# Side-chain changes in a minibinder against a prophage protein

Target, a prophage protein or possibly one domain of it: MEIITRIDAAKRGLKRYYTGKTCKHGHDSERWVYNGHCVECTMESNRRIRAEIKQIMINSSPQHSS

Starting minibinder, 87 residues: SEGPSEKEVKENERLSRRVIKKILGLGPLAMKYLKKFDKLLMVVSPKDLMPFLKKMMKASPEEFIRIFNGHIEFAKKIYGAEKEFAQ

Folding the sequences together gives this model.
């Protein structure tokens, strides 16, 4: 991934940036320009609920042989 | 710390499950909004989600759709999630 600062990403209208450094939790990940938070931390915090949603969508597919 | 605590994650999960139940009560729109909720959870952190979830819990059915659509616009504008919601 190309290193780009938060300010430079914002000037380009990008929504994410990459520092080349791991976050506090050890993720080598982009960060959201809006709040500076690690993208992977965001996804990990919602992981269980997203899995439940996907299961519901699979179970609710009436035309697909589940 | 900077990330959400275990307590914050658990409360967010509890409210999210209740919101899912409300989404499933939307009839023909249920799967559409369930997919949209999944996409919100890809980008929106628990701290930004908590006020939204609390509003959804208090909402009437008519308000529910309006508040949900408003938060989708927030995700598009602020997190750049337009492609995730292009349907």

## The site

The binder's first two helices lie against a target helix that presents hydrophobic Ile49, Ile53, Ile56 and Met57 beside polar Asn46 and charged Arg48, Arg50 and Glu52. Its fourth helix meets the target's aromatic Trp32 and Tyr34, while its N-terminal loop reaches target Lys24.

All structures and outcomes here are computed predictions, not laboratory measurements. Each candidate makes changes to the working design, the best binder so far.

## Candidate 1: p.Gly3Gln and p.Asp38Glu

Binder Gly3 has no stable contact, while Asp38, in helix 2, pairs with target Arg50 and touches Ile53. Predicted affinity is essentially unchanged, so neither change is kept.

Gln3 reaches target His25 and Cys41. Glu38 adds a salt bridge to target Lys54 but loses a backbone hydrogen bond with Arg50, so gains and losses may cancel.

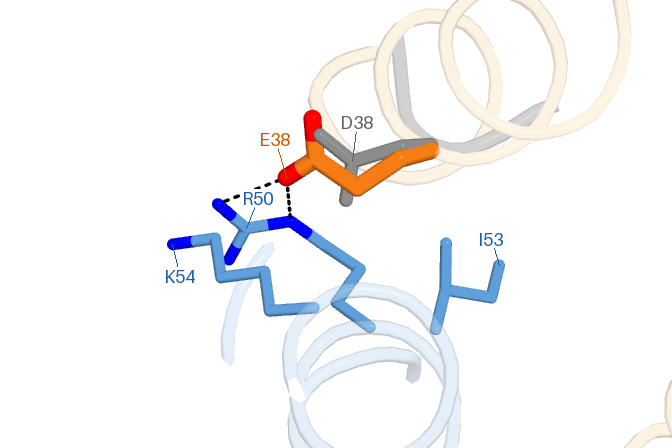
Binder p.Asp38Glu, with the old side chain gray, the new one orange, and target Arg50, Ile53 and Lys54 blue. Dashes in these pictures mark polar contacts in a single prediction; the text follows the consensus of the predictions, so the two can differ.

## Candidate 2: p.Pro4Met and p.Val43Glu

The binder's Pro4 grazes target Ser45, and Val43, in helix 2, rests on target Trp32. The predicted effect is negative, and the pair is dropped.

Met4 finds no lasting partner, Glu43 only brushes target Tyr34, and the binder shifts position. A carboxylate is probably poor cover for the tryptophan ring.

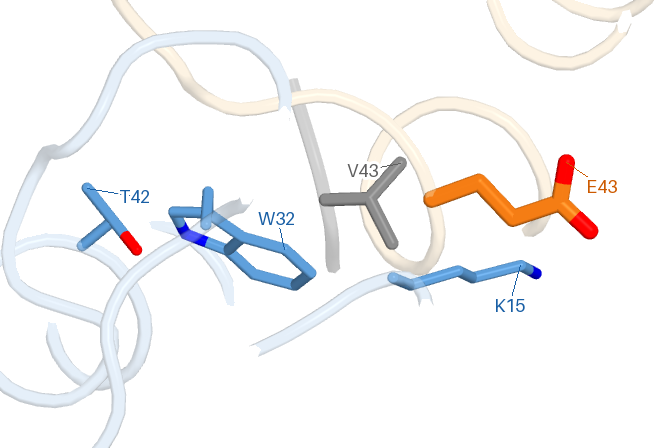
Binder p.Val43Glu with target Lys15, Trp32 and Thr42.

## Candidate 3: p.Glu13Asp and p.Val43Ile

Binder Glu13, in helix 1, lies against target Arg48 and Ile49, and Val43 against target Trp32. Predicted affinity holds about level, and the working design stands.

The shorter Asp13 retains only target Ile49. Ile43 still covers target Trp32, suggesting that either branched hydrophobic residue fits there.

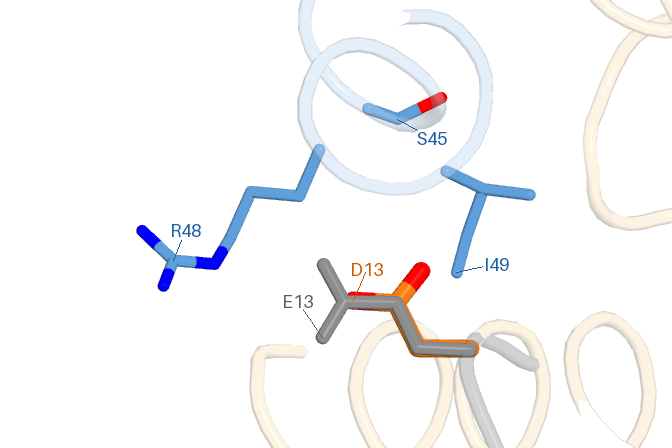
Binder p.Glu13Asp with target Ser45, Arg48 and Ile49.

## Candidate 4: p.Gly3Glu and p.Tyr79Phe

Binder Gly3 lacks a regular partner; Tyr79, in helix 4, touches target Trp32 and hydrogen-bonds to Asn35. Predicted affinity increases, and both changes enter the working design.

Glu3 skims the target loops around Lys24 and His37. Phe79 gives up the hydrogen bond and contacts both target Trp32 and Tyr34. A nonpolar ring may suit this aromatic patch, though either change could be responsible.

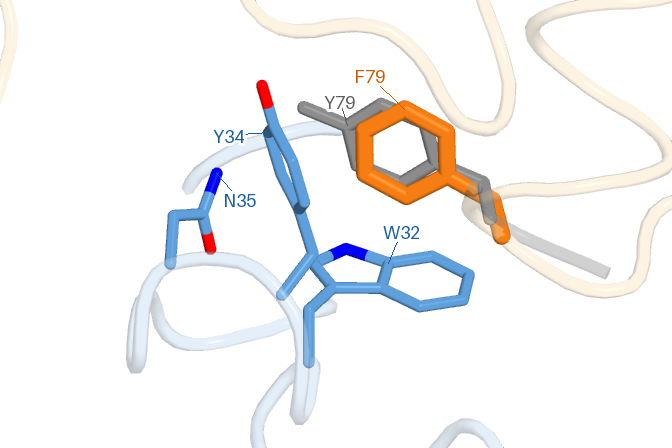
Binder p.Tyr79Phe with target Trp32, Tyr34 and Asn35.

## Candidate 5: p.Glu13Met and p.Phe79Tyr

Binder Glu13 now forms a salt bridge with target Arg48 and touches Ile49, while Phe79 covers the aromatic pair. This candidate decreases predicted affinity and is set aside.

Met13 preserves the packing but cannot pair charges. Tyr79 regains its bond to target Asn35. The lost salt bridge could matter, as could the cost of removing water from the hydroxyl.

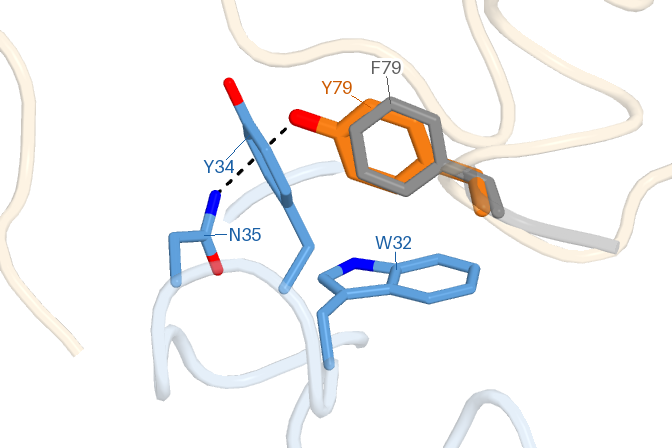
Binder p.Phe79Tyr with target Trp32, Tyr34 and Asn35.

## Candidate 6: p.Met42Lys

Met42, in binder helix 2, leans on target Arg50. The predicted effect of this single change is positive, and Lys42 is carried forward.

Lysine still lies against target Arg50, an apparently unfavorable meeting of positive charges. The benefit may be indirect: binder Asp48 gains a hydrogen bond to target Asn35, and binder Phe74 settles against target Tyr34.

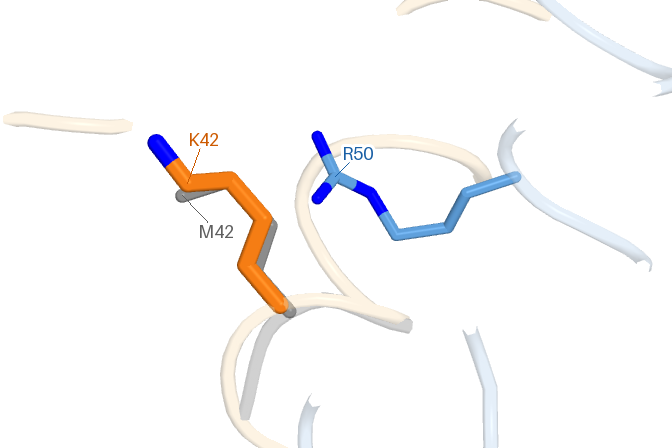
Binder p.Met42Lys with target Arg50.

## Candidate 7: p.Leu34Ile and p.Val44Ile

Leu34, in binder helix 2, spans target Ile53, Ile56 and Met57. Binder loop residue Val44 makes a backbone hydrogen bond with target Asn46. Predicted affinity decreases, so both changes are discarded.

Ile44 preserves that bond, but Ile34 reaches only target Met57. Branching nearer the backbone probably fits this hydrophobic surface less well.

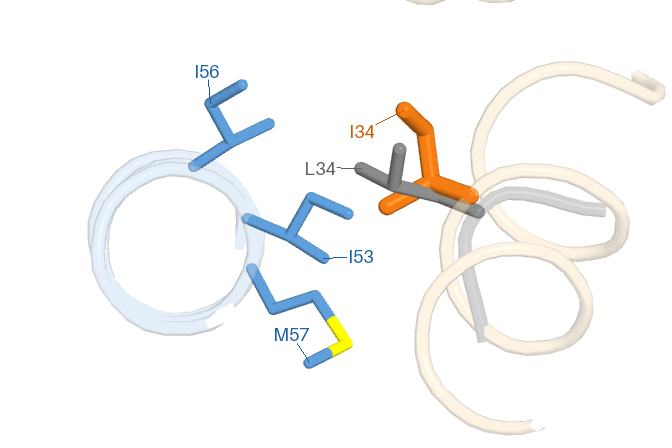
Binder p.Leu34Ile with target Ile53, Ile56 and Met57.

## Candidate 8: p.Lys35Ile and p.Phe79Tyr

Lys35, in binder helix 2, contacts target Met57, and Phe79 sits against target Trp32 and Tyr34. Together the changes have a negative predicted effect and are not adopted.

Ile35 scarcely reaches target Met57. Tyr79 bonds to target Asn35 while binder Asp48 stops doing so. Tyrosine's presence in two setbacks with different partners suggests that phenylalanine is preferable.

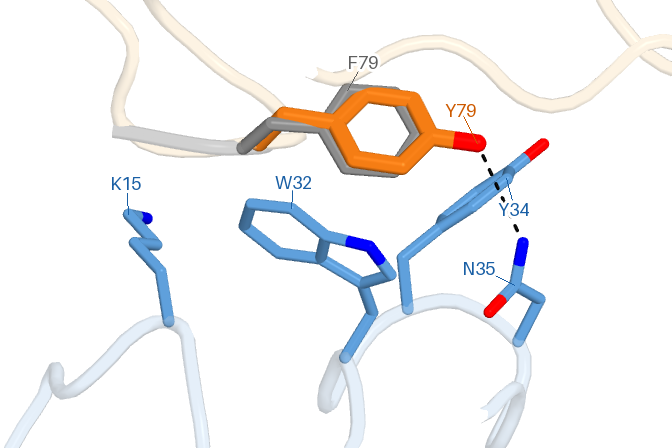
Binder p.Phe79Tyr with target Lys15, Trp32, Tyr34 and Asn35.

## Candidate 9: p.Glu13Asp

Binder Glu13 touches target Ile49 and Arg48, forming a salt bridge with the latter. The predicted effect is neutral, and glutamate stays.

Asp13 loses packing against target Arg48 but keeps the salt bridge and the Ile49 contact, so the extra methylene seems dispensable.

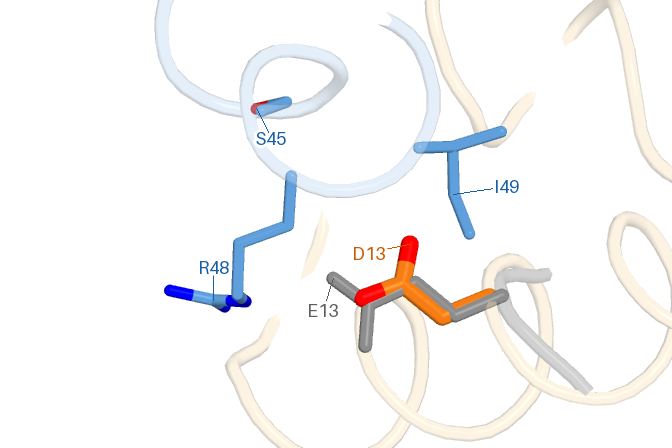
Binder p.Glu13Asp with target Ser45, Arg48 and Ile49.

## Candidate 10: p.Leu34Ser and p.Gly80Thr

Binder Leu34 covers target Ile53, Ile56 and Met57, while Gly80, in a binder loop, grazes target Lys15. Predicted affinity decreases sharply, and the candidate is rejected.

Thr80 makes the same faint contact, whereas Ser34 retains only target Met57. Binder Asp38 also slips off target Ile53. A small polar serine likely leaves the hydrophobic surface poorly covered, although Thr80 may contribute.

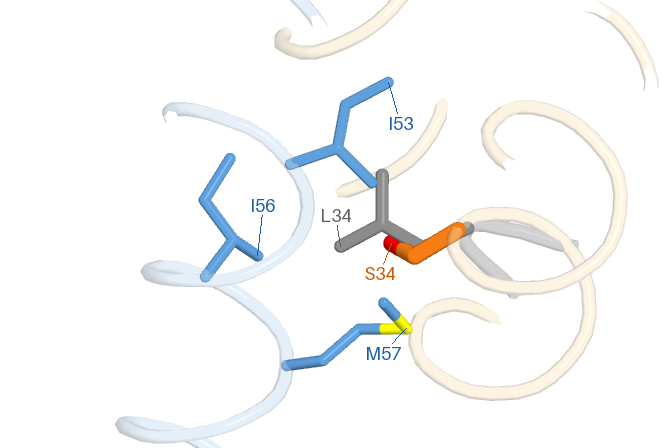
Binder p.Leu34Ser with target Ile53, Ile56 and Met57.

## Candidate 11: p.Glu3Asp and p.Ser16Lys

In the working design, Glu3 hydrogen-bonds to target His25 and touches Cys41; Ser16, in helix 1, meets target Ile49. The predicted effect is strongly negative, and neither change survives.

Asp3 contacts target Lys24 instead. Lys16 adds a hydrogen bond to target Asn46, but binder Val43 leaves target Trp32. Aspartate may be too short, or lysine too bulky.

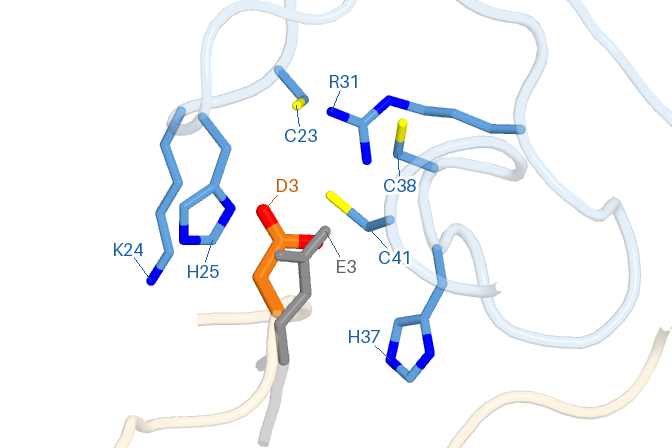
Binder p.Glu3Asp with target residues including Lys24, His25 and Cys41.

## Candidate 12: p.Val44Tyr and p.Ile78Val

Binder Val44 has its backbone bond with target Asn46, and Ile78, in helix 4, touches target Tyr34. With predicted affinity increasing, this becomes the working design.

Both new residues keep those contacts, which leaves the gain unexplained locally. A subtle adjustment may help, since binder Lys42 now touches target Met43 and binder Ser45 hydrogen-bonds to target His37.

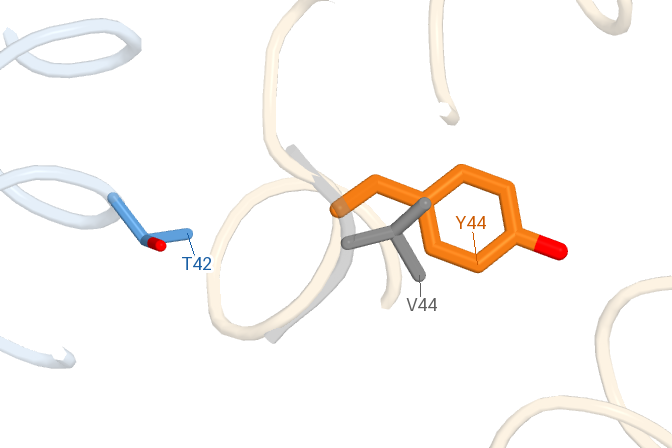
Binder p.Val44Tyr with target Thr42.

## Candidate 13: p.Glu3Pro and p.Phe79Trp

Binder Glu3 now lies against target Lys24, His25 and Cys41, and Phe79 against the aromatic pair. A large decrease in predicted affinity leaves the working design in place.

Pro3 loses target Cys41, and Trp79 loses target Trp32. Proline may constrain the loop, or the larger ring may not fit the patch.

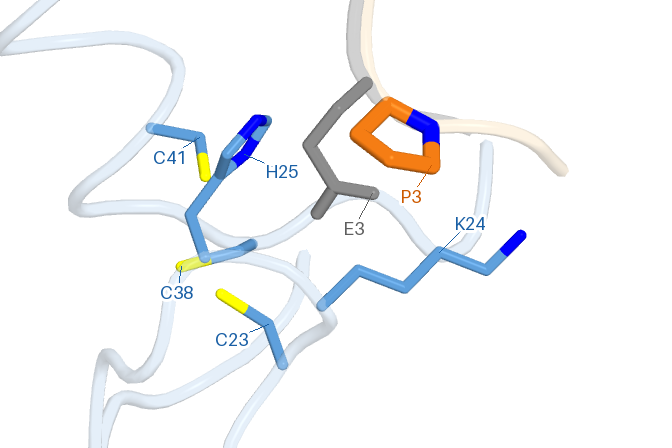
Binder p.Glu3Pro with target residues including Lys24, His25 and Cys41.

## Candidate 14: p.Glu2Arg and p.Leu53His

Binder Glu2 has a salt bridge with target Arg31 and a backbone hydrogen bond with His37. Leu53, in binder helix 3, has no persistent target contact. The predicted effect is positive, and both changes are kept.

Arg2 only brushes target His37, and His53 stays off the interface, so neither explains the result directly. Binder Glu3 does gain target Cys23, and binder Asn12 hydrogen-bonds to target Asn46, which may contribute.

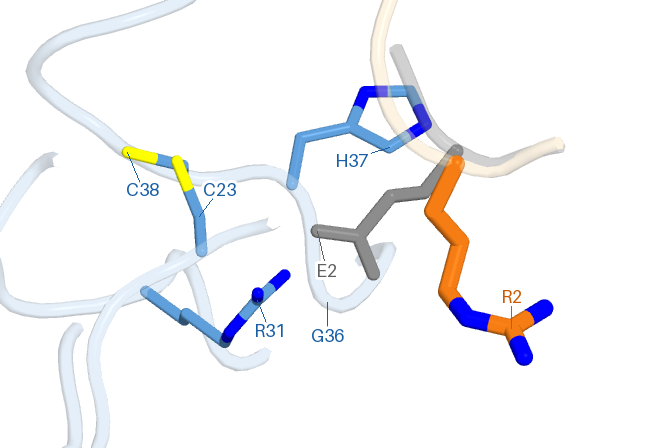
Binder p.Glu2Arg with target residues including Cys23, Arg31 and His37.

## Candidate 15: p.Ser45Asn and p.Phe74Asn

Binder loop residue Ser45 touches and hydrogen-bonds to target His37; Phe74, in helix 4, rests on target Tyr34. Predicted affinity decreases, and the pair is dropped.

Asn45 keeps only the hydrogen bond, and Asn74 has no stable target partner. Binder Lys47 also leaves target His37. Reduced packing around the two rings is a plausible cause.

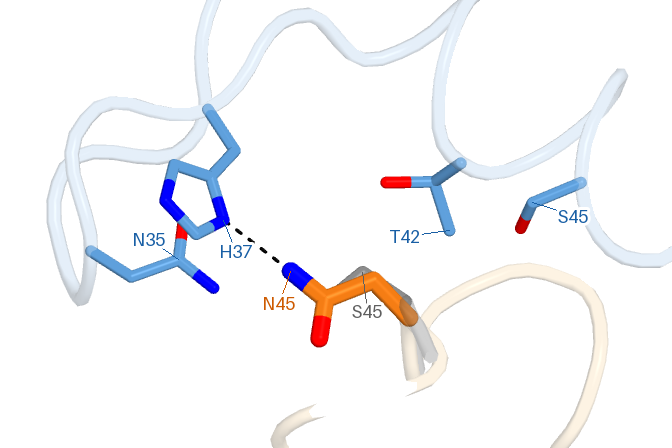
Binder p.Ser45Asn with target Asn35, His37, Thr42 and Ser45.

## Candidate 16: p.Met31Thr and p.Leu34Phe

In binder helix 2, Met31 touches target Met57 and Ser60, and Leu34 spans target Ile53, Ile56 and Met57. Predicted affinity hardly moves, so the working design remains.

Thr31 only grazes target Met57, but Phe34 keeps all of leucine's partners. That coverage may matter more than the contacts at position 31, or the changes may offset each other.

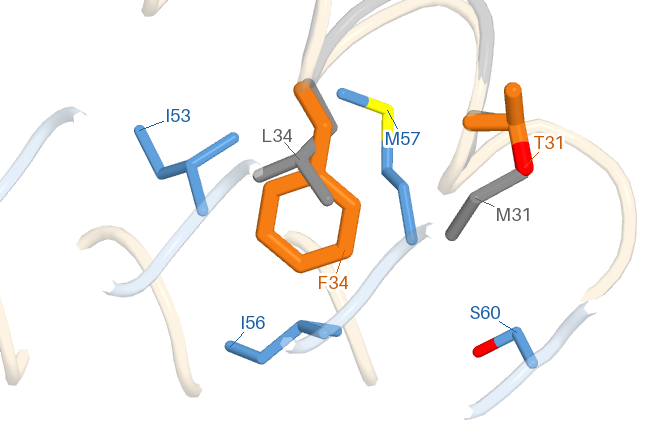
Binder p.Leu34Phe and p.Met31Thr with target Ile53, Ile56, Met57 and Ser60.

## Candidate 17: p.Glu13Gln and p.Leu49Ala

Binder Glu13 lies against target Arg48 and Ile49, while Leu49, in binder helix 3, skims target Asn46. The predicted effect is negligible, and neither change is retained.

Gln13 keeps target Ile49, and Ala49 makes no lasting contact. A charge at binder position 13 appears unnecessary in this background.

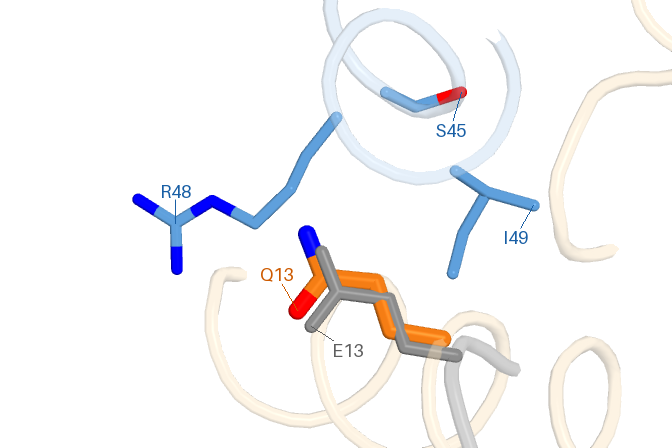
Binder p.Glu13Gln with target Ser45, Arg48 and Ile49.

## The resulting design

Candidate 14 is the best overall: SREPSEKEVKENERLSRRVIKKILGLGPLAMKYLKKFDKLLKVYSPKDLMPFHKKMMKASPEEFIRIFNGHIEFAKKVFGAEKEFAQ

It carries p.Glu2Arg, p.Gly3Glu, p.Met42Lys, p.Val44Tyr, p.Leu53His, p.Ile78Val and p.Tyr79Phe, and its predicted affinity increases greatly over the start, with a confidently modelled interface. Of these changes, only p.Met42Lys is tested alone.

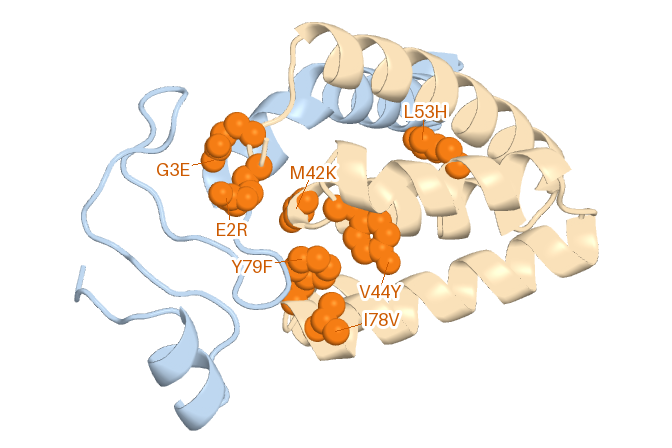
The whole final complex, with the target pale blue, the binder pale orange, and side chains that differ from the start as orange spheres.

## What this target wants from a binder

The predictions favor broad hydrophobic cover of the target helix. Leucine at binder position 34 spans target Ile53, Ile56 and Met57, and phenylalanine appears tolerated. Binder Arg17, Asp38 and Leu41 add salt bridges and packing nearby. Lysine is favored over methionine at binder position 42, despite target Arg50.

At target Trp32 and Tyr34, the favored binders place phenylalanine at positions 74 and 79, and valine or isoleucine at 43 and 78. They meet the target loops with Glu3 and Ser45, while position 13 accepts glutamate, aspartate or glutamine.

The predictions argue against isoleucine or serine at binder position 34, tyrosine or tryptophan at 79, glutamate at 43, asparagine at 74, and aspartate or proline at 3, though each warning rests on paired changes. Overall, they favor preserving nonpolar packing over trading it for another hydrogen bond.